Student: The target is an AB hydrolase-1 domain-containing protein from Actinomycetes, with this sequence: MGHAQHSSELPRVGNGRGRVTRCRRSGVRRRTDQPAQDQSTEIRTYVGTFDAVAAGPRNGRKVLLLHGFPGLGIEWEEQLLALAAAGYRAVAPDQRGYSPGVRPSEIADYGLDYGVNDVVAIADALGWYKFDLVGHDWGACVAWVAAARYEYRVRRRR

The starting minibinder is: MSSVRGLILSFSPKDIMRVEVNSEEDAELVVRLYRKYESGELTREEVKELVEENGLSVEDVIKAEQ

Predicted structure:
């Protein structure tokens, strides 16, 4: 049971290390701590612009994290930060329907093949040649098919 | 051209394992085993053992203390 002290935790503003602070003064905090915390970013692709959160050194090993349904990339925050501390460049996009810039109106545009194509579009836009995938729930299905098809597509031209 | 080289399994934020995948069969196996972990049918160690018994390389990216 994580840290469920029941009830709930205080709505704290930040974390124990630097971000969560008592905002009062002082301290300065380093709010601007640095981008190493998760950072909001946008990924412009040929399918549209995905919102995402990212962490880690830009030249680190690349990993894309795919949330489930329903979900948002920020749900991966703890994993993003842990992977970043292990040297990964971790990016968790808000998938189609959850990113304002990729929100087609037809339900048919939300099938698994479109999710897999989004992984390709995002990796291409980030310039990632080799990368790893993490997925949960719907995102695990997308990760499975993307891993299988990506190796196949790379070997055959379509 | 981008390619997926690994699937990362998160058992918790402090227990993250990477499995290298080189074929569709590898990817399917890894995801199927992870789903059995999520359902409670397999433990984290059983997933690792089964992945390794099928010849796949495993890396503990972040390993929980025992």
């Amino acid at each position: 049971m994580g840290h469920a002290q029941h009830s709930s935790e205080l709505p704290r503003v930040g974390n124990g290390r630097g971000r969560v602070t008592r905002c009062r003064r002082s301290g300065v905090r380093r709010r601007t701590d640095q981008p190493a915390q998760d950072q909001s970013t946008e990924i412009r692709t040929y399918v549209g612009t995905f919102d995402a959160v990212a962490a880690g050194p830009r030249n680190g090993r690349k990993v894309l994290l795919l949330h489930g349904f329903p979900g948002l990339g920020i749900e991966w925050e703890e994993q993003l930060l842990a992977l970043a501390a292990a040297g990964y460049r971790a990016v968790a996009p808000d998938q189609r329907g959850y990113s304002p810039g990729v929100r087609p109106s037809e339900i048919a545009d939300y099938g698994l093949d479109y999710g897999v194509n989004d992984v390709v579009a995002i990796a291409d836009a980030l310039g990632w040649y080799k990368f790893d995938l993490v997925g949960h729930d719907w995102g695990a299905c997308v990760a499975w098919v993307a891993a299988a098809r990506y190796e196949y597509r790379v070997r055959r031209r379509r | 051209m981008s390619s997926v080289r690994g699937l990362i399994l998160s058992f918790s934020p402090k227990d993250i394992m990477r499995v290298e995948v080189n074929s569709e069969e590898d990817a399917e196996l890894v995801v199927r085993l992870y789903r059995k972990y999520e359902s409670g049918e397999l433990t984290r160690e059983e997933v690792k053992e089964l992945v390794e018994e099928n010849g796949l390389s495993v890396e503990d990216v972040i390993k929980a203390e025992q």

Tutor: All structures and binding changes here are a model's predictions, not experimental observations.

Student: The binder's G6, in its first strand, hydrogen-bonds through its backbone to the target's D132 and L133. If I introduce G to H at position 6, does predicted binding go down?

Tutor: Yes, it drops sharply, and no reliable bound structure emerges. The closely paired strands probably leave little room for a side chain.

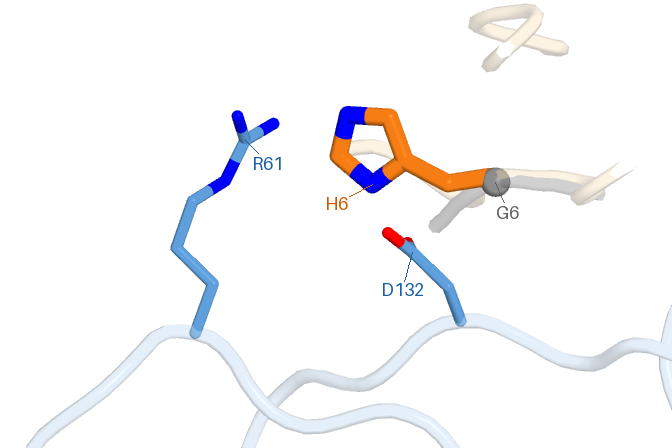
G to H at position 6, overlaid on the parent's pose near R61 and D132, with the old side chain gray, the new one orange and target residues blue. Each close-up shows one of several predicted models, with close polar atoms joined by dashes; a bond that most other predictions lack is treated as absent in the text.

Student: Next along that strand, L7 rests against the target's A143. Does the mutant with L to Y at position 7 lose predicted affinity?

Tutor: Yes, affinity is lost, and the binder's placement becomes uncertain. A rigid aromatic ring may fit poorly where leucine sits.

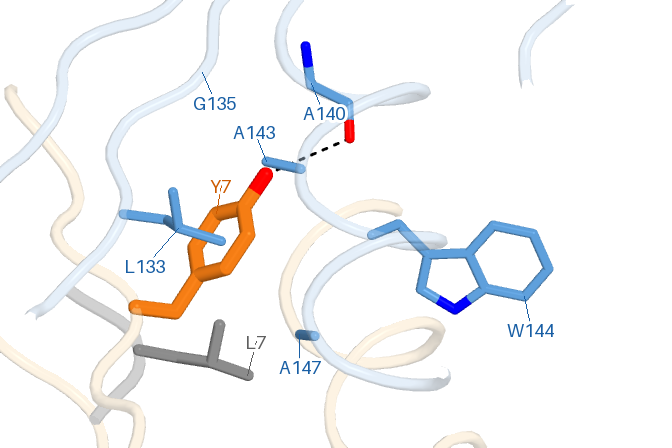
L to Y at position 7, with the target's L133, A143, W144 and A147.

Student: The binder's E38, in its helix, hydrogen-bonds to the target's H136. Would L to R at position 7 plus E to M at position 38 improve our hit?

Tutor: No, a large predicted setback, with no dependable pose. Putting a charge in a nonpolar spot or removing the hydrogen bond could each be responsible.

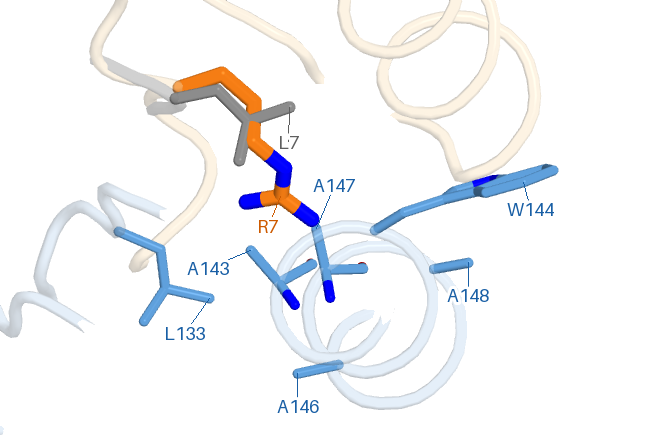
L to R at position 7, overlaid on the parent's pose near L133, A143 and A147.

Student: The binder's loop residue S2 hydrogen-bonds to the target's D124 and W128 backbone, and touches F131. Is S to W at position 2 expected to keep, gain or lose binding?

Tutor: Likely to keep it. Tryptophan lies against the target's V120, Y129, F131 and Y150, perhaps making up for the lost hydrogen bonds. Without a gain, the parent sequence stays.

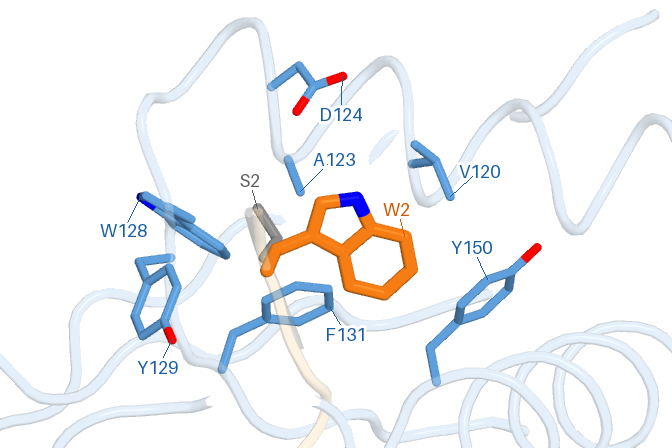
S to W at position 2, with the target's V120, D124, Y129, F131 and Y150.

Student: Back to L7 and its contact with A143. If I introduce L to M at position 7, does predicted binding go down?

Tutor: No, it holds steady, though the mutation isn't kept. Methionine still meets A143, while the binder's M1 and V31 pick up the target's V154 and A140, respectively. A flexible nonpolar chain seems to fit better than tyrosine's ring.

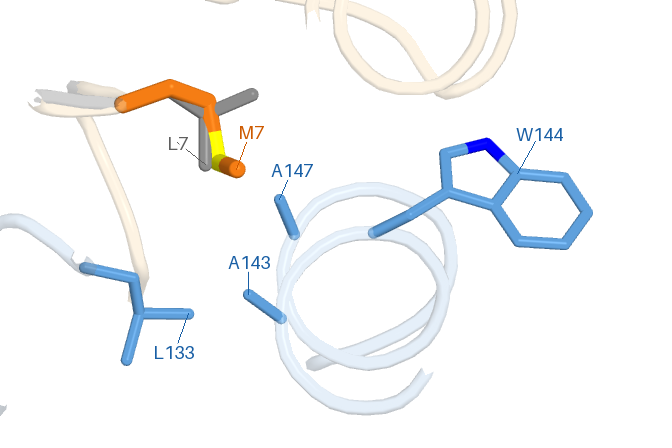
L to M at position 7, with the target's L133, A143, W144 and A147.

Student: The binder's N22, in a loop, grazes the target's E151, and its helical A27 grazes W144, A147 and A148. Does N to Q at position 22 with A to L at position 27 cost predicted affinity?

Tutor: Yes, it does, and the complex is no longer well defined. Leucine might crowd the target, but the faint original contacts explain little, and neither mutation appears alone.

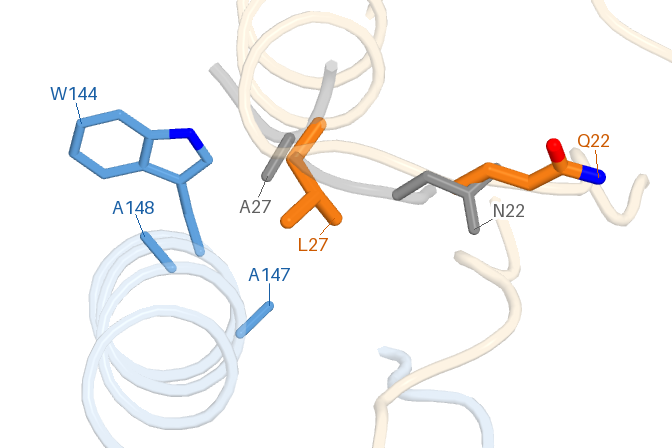
N to Q at position 22 and A to L at position 27, with the target's W144, A147 and A148.

Student: The binder's loop residue V4 nestles against the target's F131, L133 and A147. Would V to A at position 4 improve on the parent sequence?

Tutor: No, a predicted setback, without a trustworthy pose. Alanine probably leaves this hydrophobic patch underfilled.

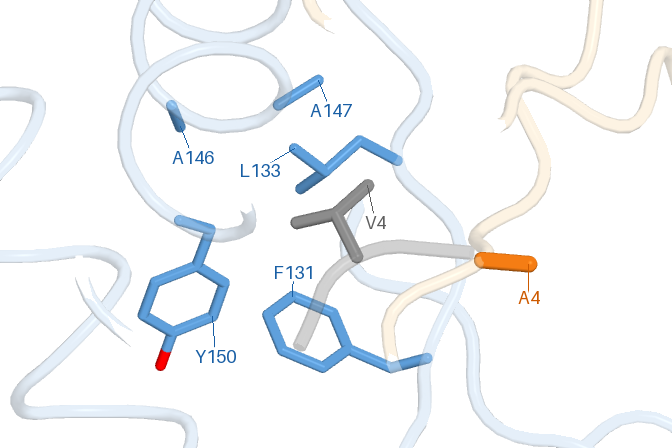
V to A at position 4, overlaid on the parent's pose near F131, L133 and A147.

Student: The binder's S23, in a loop, only brushes the target's E151. What is expected from V to Y at position 4 together with S to R at position 23?

Tutor: It is likely to lose a great deal of binding, and its position on the target is unresolved. Tyrosine may overfill valine's space, though the arginine could also contribute.

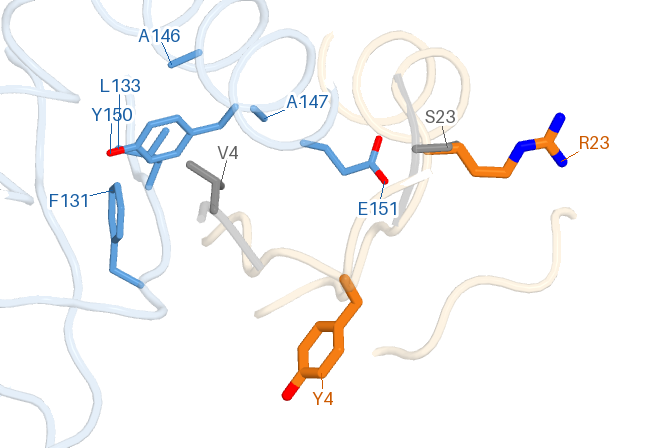
V to Y at position 4 and S to R at position 23, overlaid on the parent's pose near F131, L133 and E151.

Student: In the binder's second strand, R18 forms a salt bridge with the target's D132 but also lies near the positive R61. If I introduce R to E at position 18, does predicted binding go down?

Tutor: Yes, steeply, with no convincing bound arrangement. Glutamate might suit R61, but trading attraction to D132 for repulsion apparently matters more.

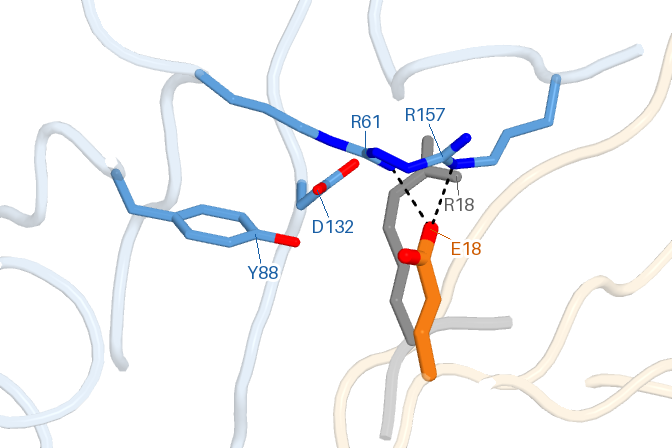
R to E at position 18, with the target's R61, Y88, D132 and R157.

Student: Does an uncharged replacement in that salt bridge, R to F at position 18, lose predicted affinity?

Tutor: Yes, much of it, and the pose is again uncertain. Phenylalanine brings no repelling charge, so losing the partner for D132 may be damaging in itself.

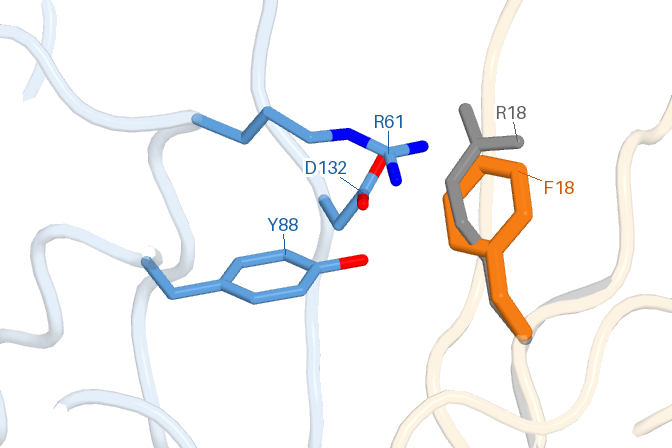
R to F at position 18, overlaid on the parent's pose near R61, Y88 and D132.

Student: Returning to G6 and its backbone bonds to D132 and L133, would G to F at position 6 improve our hit?

Tutor: No, a major predicted setback, with no settled complex. Like histidine, this ring probably obstructs the strand pairing.

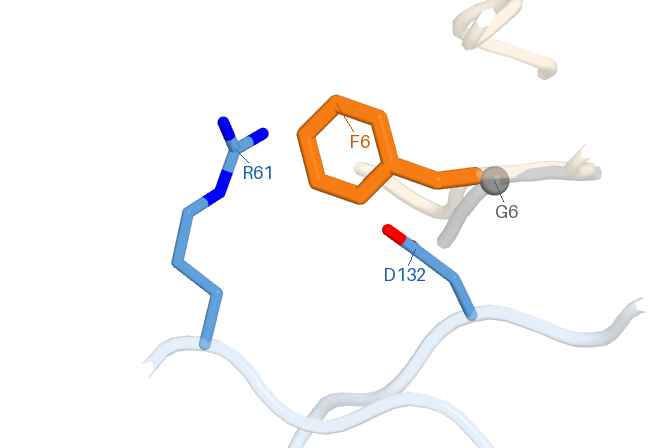
G to F at position 6, overlaid on the parent's pose near R61 and D132.

Student: Is R to Y at position 18, opposite the target's D132, expected to keep, gain or lose binding?

Tutor: Likely to lose it heavily, again without a reliable pose. A hydroxyl seems no substitute for arginine's positive charge, which all three replacements remove.

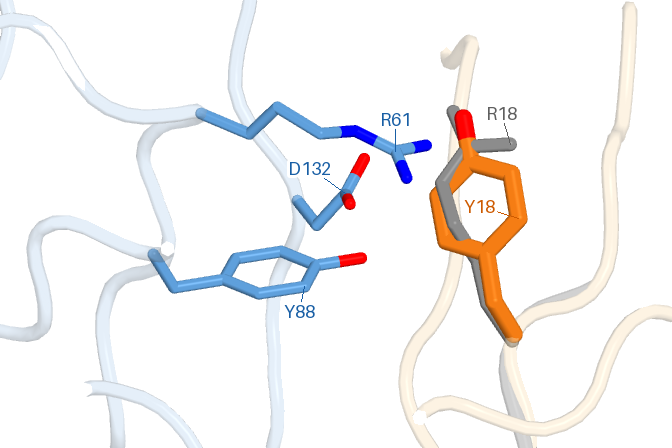
R to Y at position 18, overlaid on the parent's pose near R61, Y88 and D132.

Student: S2 still has its hydrogen bonds to D124 and W128. If I introduce S to P at position 2, does predicted binding go down?

Tutor: No, it goes up, and this mutant becomes the parent sequence. Proline sits against V120, A123 and D124 in a target helix. Like tryptophan, it trades hydrogen bonds for packing, but it may also stiffen the loop in a useful shape.

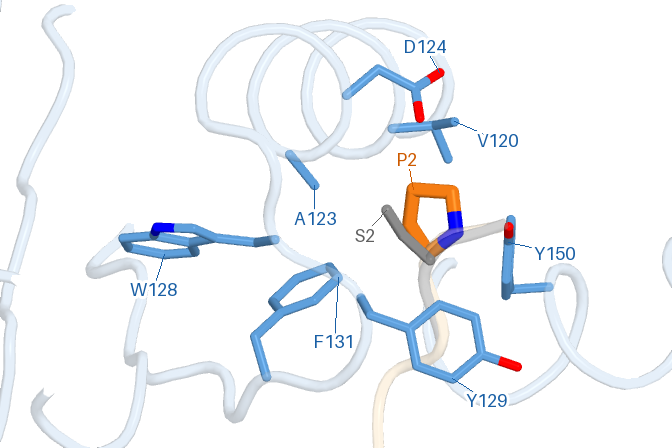
S to P at position 2, with the target's V120, A123, D124 and W128.

Student: The binder's E38 hydrogen-bonds to the target's H136, and E59, in its third strand, forms a salt bridge with R61. Does E to H at position 38 with E to W at position 59 lose predicted affinity?

Tutor: No, affinity is preserved, and the parent sequence stays. Histidine keeps the bond and also leans on H136, while tryptophan finds no lasting contact. The binder's I16 gains the target's Q79, and its I62 loses A86. Either the salt bridge matters little or the gains offset its loss.

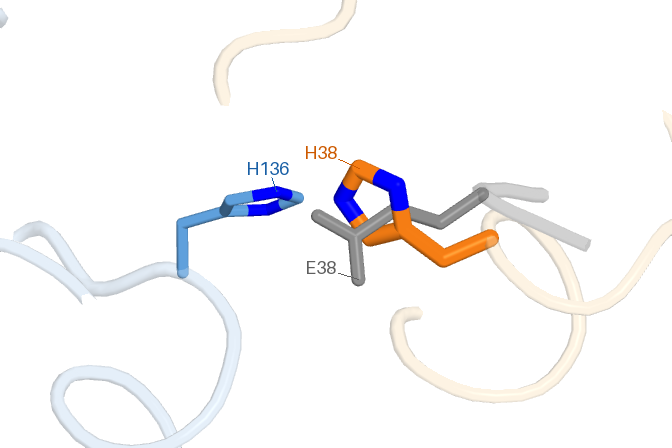
E to H at position 38, with the target's H136.

Student: The binder's helical Y34 skims the target's G135, and I62, in the third strand, contacts A82 and A86. Would Y to F at position 34 plus I to V at position 62 improve on the parent sequence?

Tutor: Yes, a predicted improvement, so both are carried forward. F34 has no persistent target contact, and V62 retains only A82. The binder's I8 shifts from the target's V63 and Y88 to L133, I16 gains Q79, and E38 loses its bond to H136. The binder may settle slightly differently, but these contacts don't explain the gain or show which mutation supplies it.

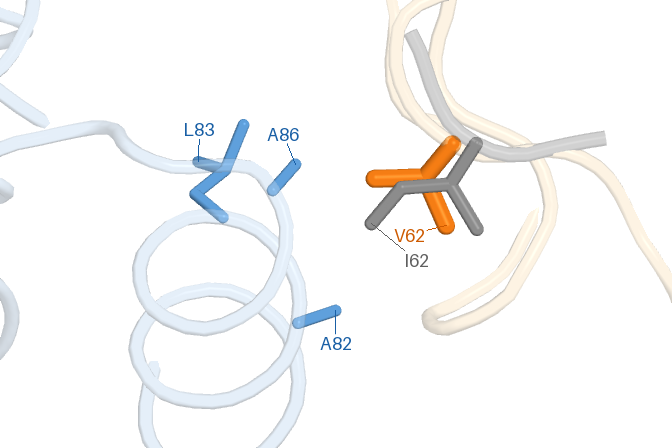
I to V at position 62, with the target's A82, L83 and A86.

Student: In the binder's second strand, I16 now touches the target's Q79 and L83. Is I to L at position 16 expected to keep, gain or lose binding?

Tutor: Likely to gain binding, so it is kept. Leucine touches the same two residues. The binder's I8 regains Y88 and loses its packing against L133, while L7 loses a contact with A147. Leucine's different branching may fit the target helix better, though the contacts don't establish that.

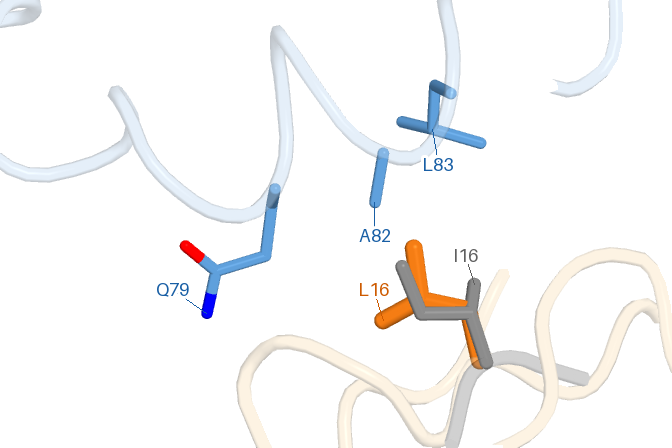
I to L at position 16, with the target's Q79, A82 and L83.

Student: Which design comes out best overall?

Tutor: That last mutant, carrying P2, L16, F34 and V62. It has a confidently modelled interface and is predicted to bind far better than the start: MPSVRGLILSFSPKDLMRVEVNSEEDAELVVRLFRKYESGELTREEVKELVEENGLSVEDVVKAEQ

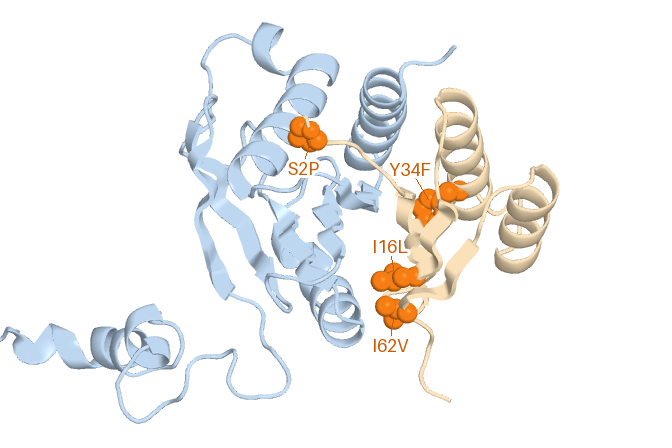
The final complex, with the target pale blue, the binder pale orange and side chains that differ from the start as orange spheres.

Student: So what does this target want from a binder?

Tutor: The predictions favor backbone pairing between binder positions 3 to 8 and the target's Y129 to L133, with glycine at 6. They favor valine at 4 against F131 and L133, arginine at 18 for D132, and proline at 2 against V120, A123 and D124. Position 7 suits leucine or methionine, and leucine at 16 suits Q79 and L83. F34 and V62 are supported only as a pair. I8 also lies across V63, Y88, D132 and V134, and S10 hydrogen-bonds to Q79, though neither is varied.

The predictions argue against rings at 6, tyrosine at 7, shrinking 4 to alanine, and acidic or aromatic replacements at 18. Tyrosine at 4 and arginine at 7 are also suspect, but each appears only alongside another mutation.